Scientist: This nanobody covers a surface of beta strands and an adjoining loop on its target, a fibronectin type-III domain-containing protein from Geobacteraceae.

The target sequence, possibly a single domain, is: MLLGTGFDVKPVVKSSNAAYYLGAPGNFRVSRSEVSGELMVTATREKFAASYYLEICEGDVTEEGWKPVDTYVRCFRIVVAGLVPGKRYTFRIRGIGSKGVGPWATSATIMCV

The starting nanobody is: QVQLVESGGGLVQAGGSLRLSCAASGFTSNPPRMGWYRQAPGKEREFVAAISSTGFFTYYADSVKGRFTISRDNAKNTVYLQMNSLKPEDTAVYYCAVLNIFSFYPPGSPHYWGQGTQVTVSS

Co-folded model of the target and the binder:
Amino acid sequence: MLLGTGFDVKPVVKSSNAAYYLGAPGNFRVSRSEVSGELMVTATREKFAASYYLEICEGDVTEEGWKPVDTYVRCFRIVVAGLVPGKRYTFRIRGIGSKGVGPWATSATIMCV
Amino acid sequence: QVQLVESGGGLVQAGGSLRLSCAASGFTSNPPRMGWYRQAPGKEREFVAAISSTGFFTYYADSVKGRFTISRDNAKNTVYLQMNSLKPEDTAVYYCAVLNIFSFYPPGSPHYWGQGTQVTVSS
Repeated sequence: MLLGTGFDVKPVVKSSNAAYYLGAPGNFRVSRSEVSGELMVTATREKFAASYYLEICEGDVTEEGWKPVDTYVRCFRIVVAGLVPGKRYTFRIRGIGSKGVGPWATSATIMCV
Repeated sequence: QVQLVESGGGLVQAGGSLRLSCAASGFTSNPPRMGWYRQAPGKEREFVAAISSTGFFTYYADSVKGRFTISRDNAKNTVYLQMNSLKPEDTAVYYCAVLNIFSFYPPGSPHYWGQGTQVTVSS
């Protein structure tokens, strides 16, 4: 017996779902702090990043020179301590999201004081 | 200035466990990369474990891998070393230390050392 109830349930149209996109964190900058041996980096938050992975290179930038710093929940005002005054440093950062890692953003080179 | 205070050492039988703590103070901005080292009588101080500022990255000496776990609680500025399956050869004074990210090995030249805490493992 094929009897329907006659009820129609309209689906809820969800207009808030944006397409997934994980780009390089924008406006990535490095600056000096008031503490000798520290540098601060900041980037614009990426909507689909759950965390951010930071690397540092001392001196001339080479592919072998990148060393892990840490992974952070926020990309705003990350302080990197234990650096050597007088040395030059470059940073790169990328977002980590549910579908993988985003592209790198690379900072200018700055001398630590 | 920077001060590091280790605690939690003591006497324990082989196969037992201990948890060491390192309370850090005097840092003005960011939790540092930290490490544990140990020195047995008549031997050189050797690397045990290291942890990054956020705790995301950890490193272990081969002799302790699988038995020891380094962790941290940045709200308390404290680093821990959970030592399980202890052996008599783990007997040593254990030191915590502040590391920098460009020491190619954590056993390099730490910036600051604590006073140490004695761990004695009896057979």

Colleague: That surface mixes acidic side chains, exposed backbone and hydrophobic patches. Every structure here, and every gain, loss or tie, is a computational estimate rather than a measurement. Numbering runs sequentially along each chain, not by an antibody scheme. Each variant is built on and compared with the template, the best design so far.

Scientist: How would you describe the predicted impact of T54R, in CDR2, on binding?

Colleague: Strongly negative, most likely. The binder's Thr54 hydrogen-bonds to the target's Asp70 through both backbone and side chain, bonds to the backbone of Thr71, and rests against Asp70 and Tyr72. With arginine, no reliable binding pose emerges. Its charge might seem to suit Asp70, but it is probably too long for this niche.

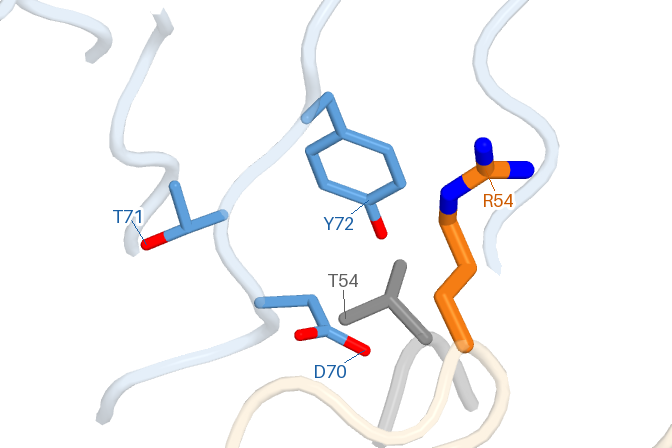
T54R beside the target's Asp70, Thr71 and Tyr72, with the old side chain gray, the new one orange and target residues blue. In every panel, a dashed line is a polar contact in that particular model; the text goes by what most predictions agree on, which may be fewer bonds.

Scientist: What is the expected affinity change for T54R together with I101L, in CDR3?

Colleague: A large predicted decrease. The binder's Ile101 lies against the target's Ile56, Val69 and Leu83, but this variant has no trustworthy pose. T54R does that alone, so we learn little about leucine.

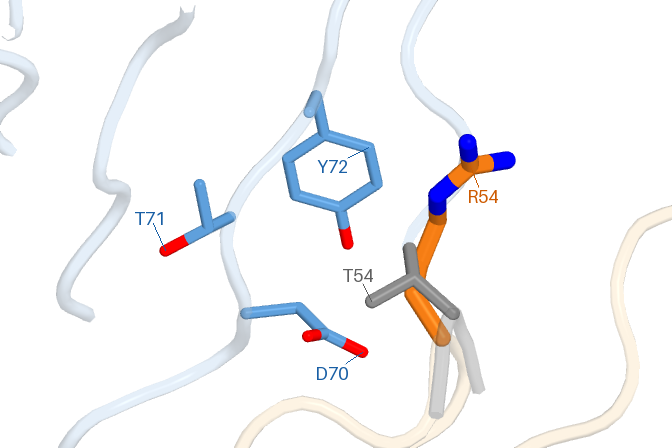
T54R with the target's Asp70, Thr71 and Tyr72.

Scientist: Does S103Y, in CDR3, strengthen or weaken the modelled complex?

Colleague: It is predicted to weaken it. Neither serine nor tyrosine holds a lasting contact with the target. Elsewhere, the binder's Ser29 loses its hydrogen bond to the target's Glu38. The bulky ring may disturb the loop, but the contacts offer no clear cause.

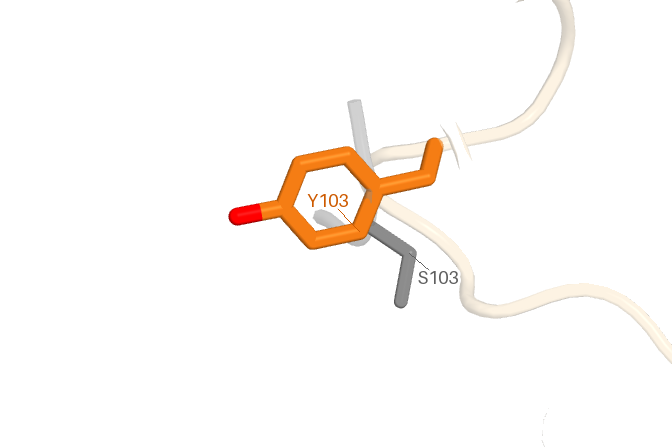
S103Y, with no target residue near enough to draw.

Scientist: Is the T54N variant predicted to bind more weakly than the template, or more strongly?

Colleague: Much more weakly, by prediction. Asparagine is polar and far shorter than arginine, yet again no dependable pose forms. I infer that the niche by the target's Asp70 and Tyr72 needs threonine's particular shape, a hydroxyl and a methyl held close to the backbone.

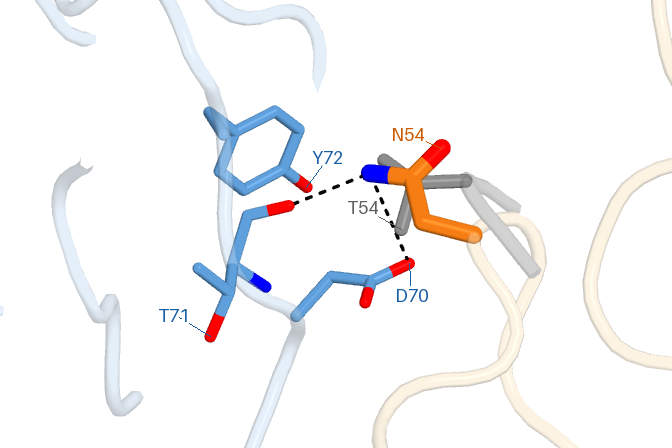
T54N with the target's Asp70, Thr71 and Tyr72.

Scientist: What impact does S29A, in CDR1, have on predicted binding?

Colleague: Negligible, most likely. Removing the hydroxyl ends the hydrogen bond to the target's Glu38, and alanine adds no lasting contact. Water may replace that bond cheaply. This also makes its loss an unlikely explanation for S103Y.

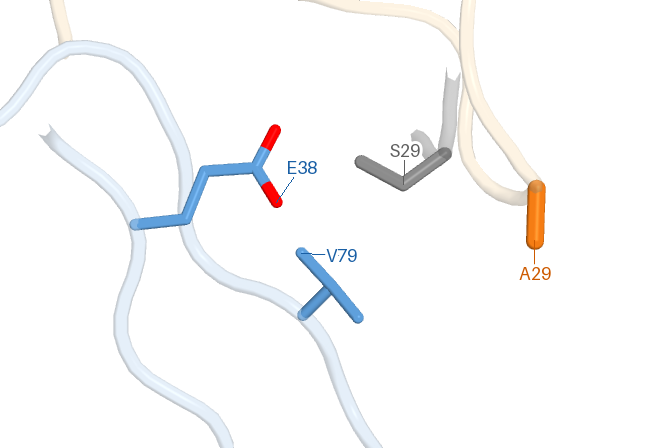
S29A with the target's Glu38 and Val79.

Scientist: What affinity change is expected from T54R with N100S, in CDR3?

Colleague: A large decrease is predicted. The binder's Asn100 only grazes the target's Gly82, and the variant cannot be placed with confidence. T54R is enough to account for that, which leaves the serine's effect unknown.

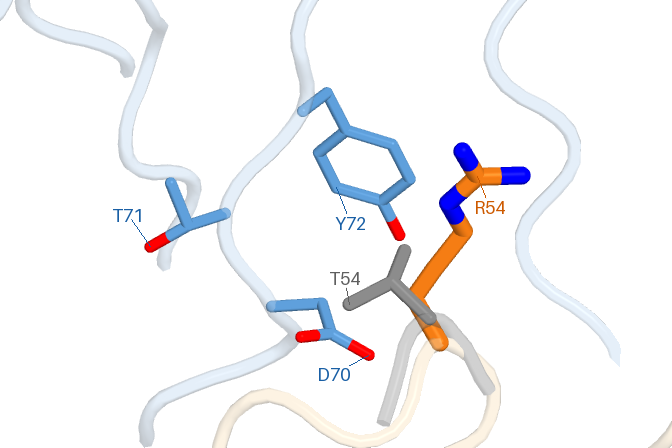
T54R near the target's Asp70, Thr71 and Tyr72.

Scientist: Does F102V, in CDR3, make the modelled complex stronger or weaker?

Colleague: Weaker, by prediction. The binder's Phe102 spans the target's Ile56, Glu58, Lys67 and Tyr89, whereas valine reaches only Ile56. The binder's Pro32 gains a contact with the target's Ala81, but its Asn30 and Arg33 lose hydrogen bonds to the target backbone at Val79 and Val69. A broad ring probably suits this patch because it also covers the carbon stems of the charged residues.

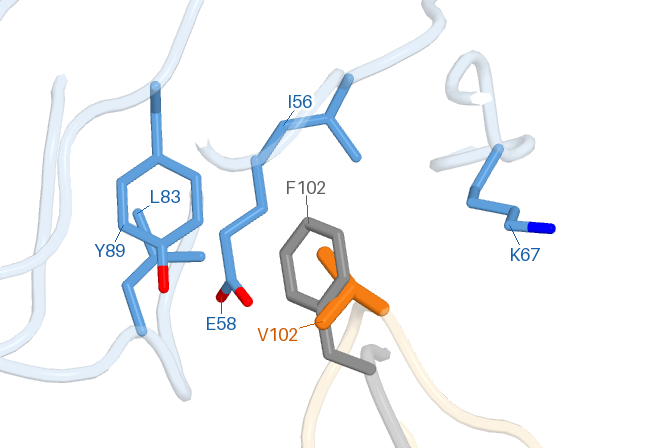
F102V with the target's Ile56, Glu58, Lys67, Leu83 and Tyr89.

Scientist: Would the variant with S53A and T54R, both in CDR2, be expected to bind more weakly or more strongly?

Colleague: Far more weakly, the prediction says. The binder's Ser53 bonds to the target's Asp70 through its backbone, which alanine could do too. But the pose is unresolved, as with T54R alone, so we cannot judge the alanine.

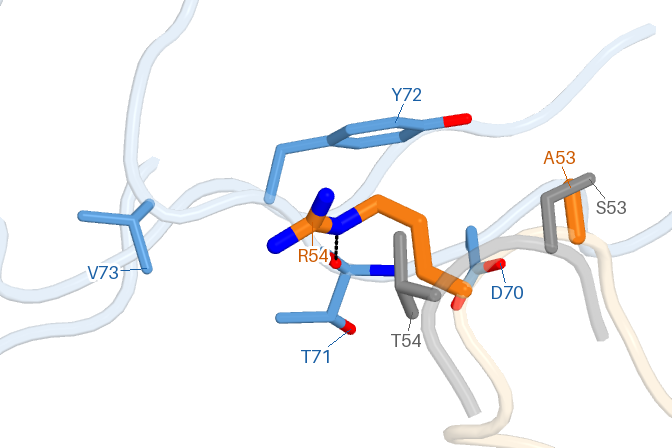
S53A and T54R with the target's Asp70, Thr71, Tyr72 and Val73.

Scientist: How would you describe the computed impact of R33D, in CDR1?

Colleague: Very negative, most likely. The binder's Arg33 donates a hydrogen bond to the backbone of the target's Val69, and with aspartate there is no credible pose. Aspartate is short, cannot donate that bond, and may be repelled by the target's nearby Asp70.

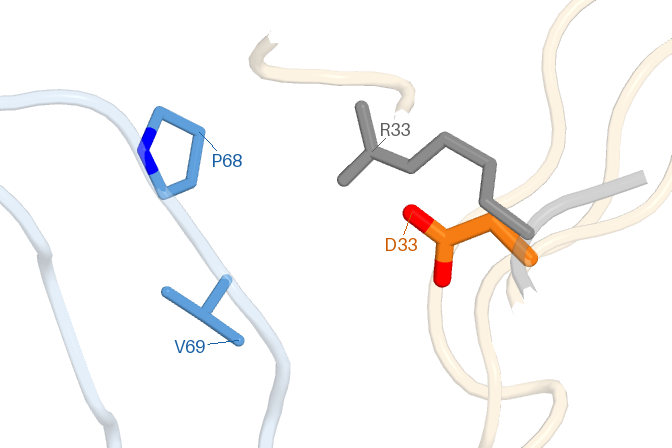
R33D with the target's Pro68 and Val69.

Scientist: What is the expected affinity change for T54R with F102L?

Colleague: A steep computed decrease. Both the threonine and the phenylalanine have extensive target contacts, and without them no convincing pose appears. Since T54R has that effect by itself, whether leucine could replace the ring stays open.

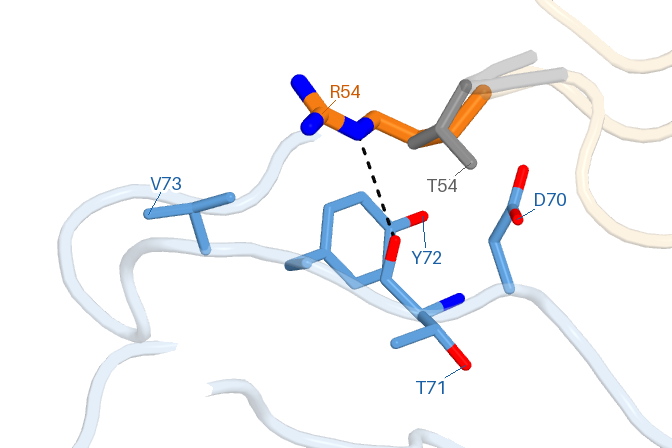
T54R with the target's Asp70, Thr71, Tyr72 and Val73.

Scientist: Does F56Y, in CDR2, strengthen or weaken the modelled complex?

Colleague: Neither, according to the prediction. Both rings lean on the target's Thr71, and the added hydroxyl finds no partner on the target. The shared ring seems to do the work.

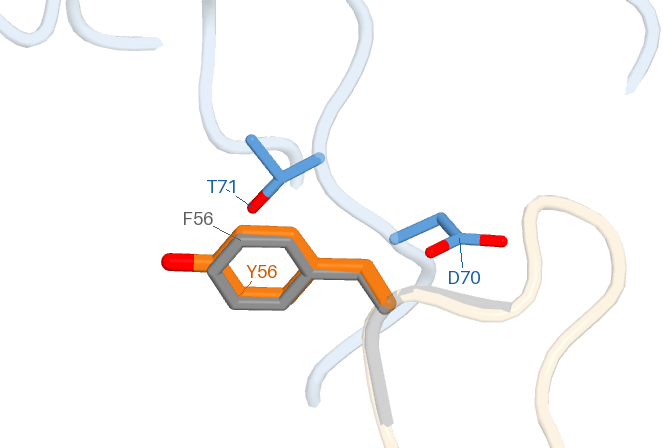
F56Y with the target's Asp70 and Thr71.

Scientist: With P32Y in CDR1 and F57L in CDR2, is the variant predicted to bind more weakly or more strongly?

Colleague: Probably neither; the predictions are roughly equal. The binder's residue 32 has no persistent target contact as proline or tyrosine. Its Phe57 touches the target's Tyr53 and Asp70, while leucine keeps only Asp70. The binder's Ser53 gains a side-chain bond to Asp70, and its Ser29 and Asn30 lose their hydrogen bonds. A tie could conceal opposing effects.

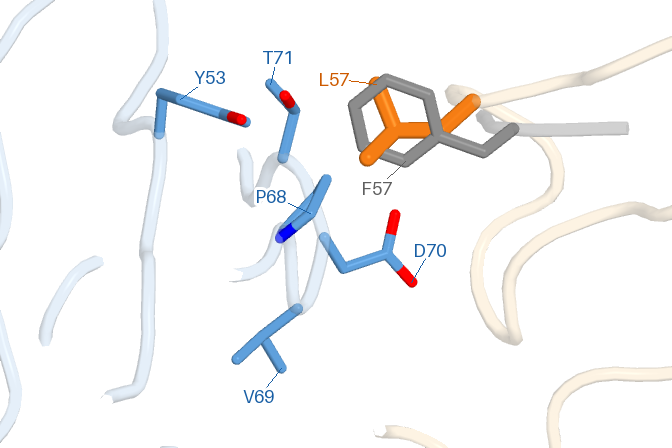
F57L with the target's Tyr53, Pro68, Val69, Asp70 and Thr71.

Scientist: What predicted impact do P31N, in CDR1, and S103Y have together?

Colleague: Negative, most likely. Neither position stays in touch with the target before or after, so the contacts leave this unexplained. S103Y alone is also unfavorable, so we cannot blame the asparagine.

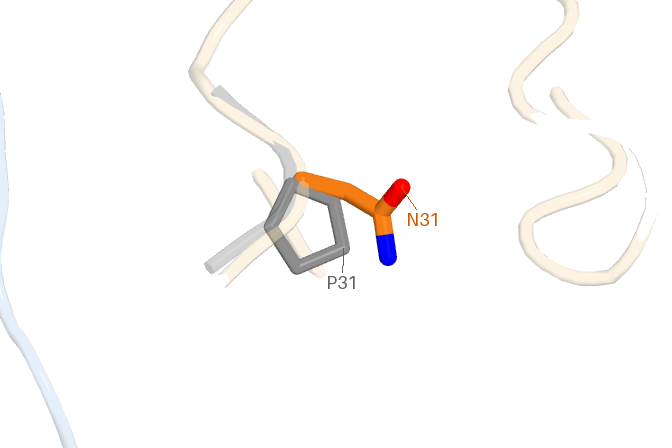
P31N, with no target residue close enough to show.

Scientist: What is the expected affinity change for P32Y alone?

Colleague: A predicted increase, so this becomes the template. Where proline has no lasting contact, Tyr32 lies on the target's Ala81 and Gly82, small residues that leave room for a ring. The binder's Pro31 now meets the target's Val79 and Ala81, and its Ser53 side chain bonds to Asp70. The binder's Ser29, Asn30 and Arg33 all lose their hydrogen bonds, so the new contacts apparently outweigh them.

That suggests F57L cancels the benefit in the paired variant, and that the trouble with R33D goes beyond one missing bond.

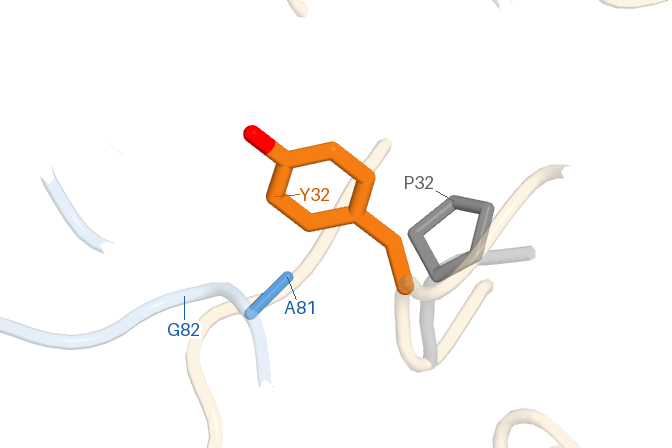
P32Y with the target's Ala81 and Gly82.

Scientist: Does Y105R, in CDR3, strengthen or weaken the modelled complex?

Colleague: It weakens it greatly in the prediction. Neither residue makes a sustained target contact, so the interface gives no explanation. The tyrosine may support the shape of CDR3, but that is conjecture.

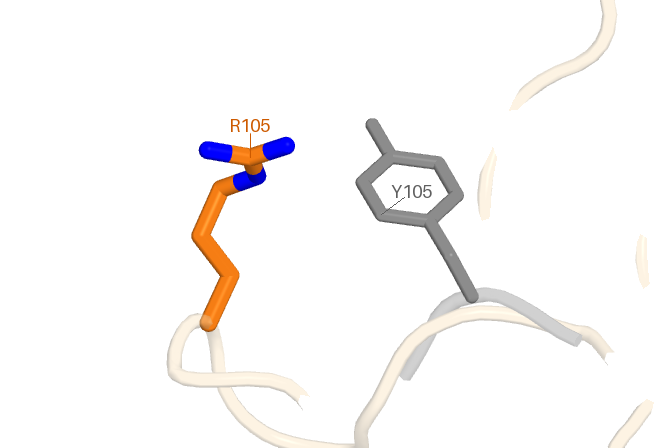
Y105R, with the old binder overlaid on the new pose and no target residue near enough to draw.

Scientist: Would the variant with S52A, in CDR2, be expected to bind more weakly than the template, or more strongly?

Colleague: More weakly, going by the prediction. The binder's Ser52 hydrogen-bonds to the target's Asp70, whereas alanine merely touches it. A carboxylate covered by the binder probably needs donors to replace the water it gives up.

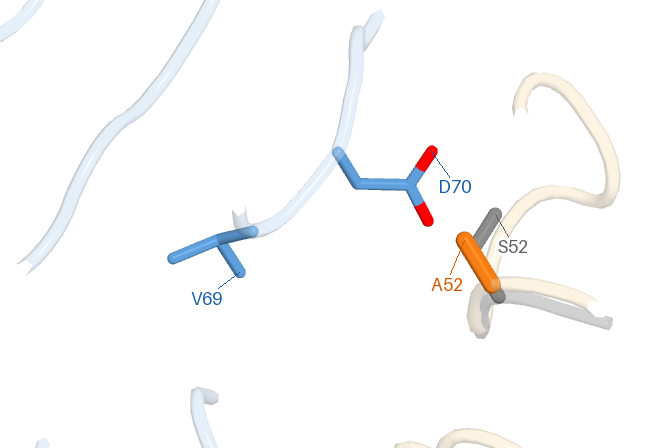
S52A with the target's Val69 and Asp70.

Scientist: How would you describe the predicted impact of S53A with I101L?

Colleague: Positive, most likely, and both changes enter the template. The binder's Ala53 gives up the serine's side-chain bond to the target's Asp70 but keeps the backbone bond. Like the template's isoleucine, Leu101 sits against the target's Val69 and Leu83, and it adds a backbone-to-backbone hydrogen bond with Gly82. Leucine branches farther from the main chain, which may permit that approach. Neither change appears alone, however, so the credit belongs to the pair.

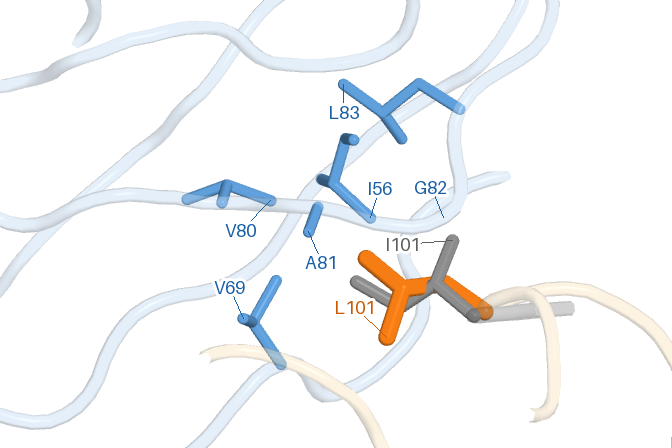
I101L with the target's Ile56, Val69, Val80, Ala81, Gly82 and Leu83.

Scientist: Which design is best overall?

Colleague: The one carrying P32Y, S53A and I101L. It is predicted to bind far better than the starting nanobody, with a confidently modelled interface.

Its sequence is: QVQLVESGGGLVQAGGSLRLSCAASGFTSNPYRMGWYRQAPGKEREFVAAISATGFFTYYADSVKGRFTISRDNAKNTVYLQMNSLKPEDTAVYYCAVLNLFSFYPPGSPHYWGQGTQVTVSS

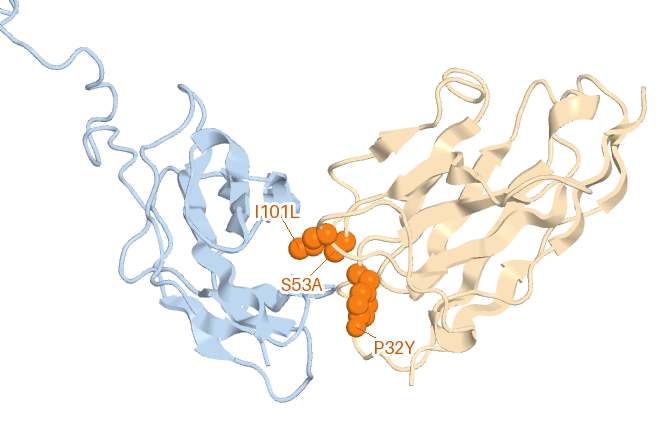
The whole final complex, with the target pale blue, the binder pale orange and side chains that differ from the start as orange spheres.

Scientist: So what does this target want from a binder?

Colleague: The predictions favor a compact set of hydrogen-bond donors around the target's Asp70: the hydroxyls of the binder's Ser52 and Thr54, and the backbone at positions 53 and 54. Alanine is acceptable at 53, at least alongside Leu101.

Around that polar anchor, they favor rings and hydrophobic side chains. The binder's Phe102 covers the target's Ile56, Glu58, Lys67 and Tyr89, and its Leu101 meets Val69 and Leu83 while bonding to Gly82. The binder's Pro31 and Tyr32 cover the target's Val79, Ala81 and Gly82. Either phenylalanine or tyrosine serves at binder position 56, against the target's Thr71, and phenylalanine looks preferable at 57, against the target's Tyr53. The hydrogen bond to the target's Glu38 appears dispensable.

In the binder, the predictions argue against arginine or asparagine at 54, alanine at 52, aspartate at 33 and valine at 102. They also disfavor tyrosine at 103 and arginine at 105, so even CDR3 positions with no lasting target contact need care.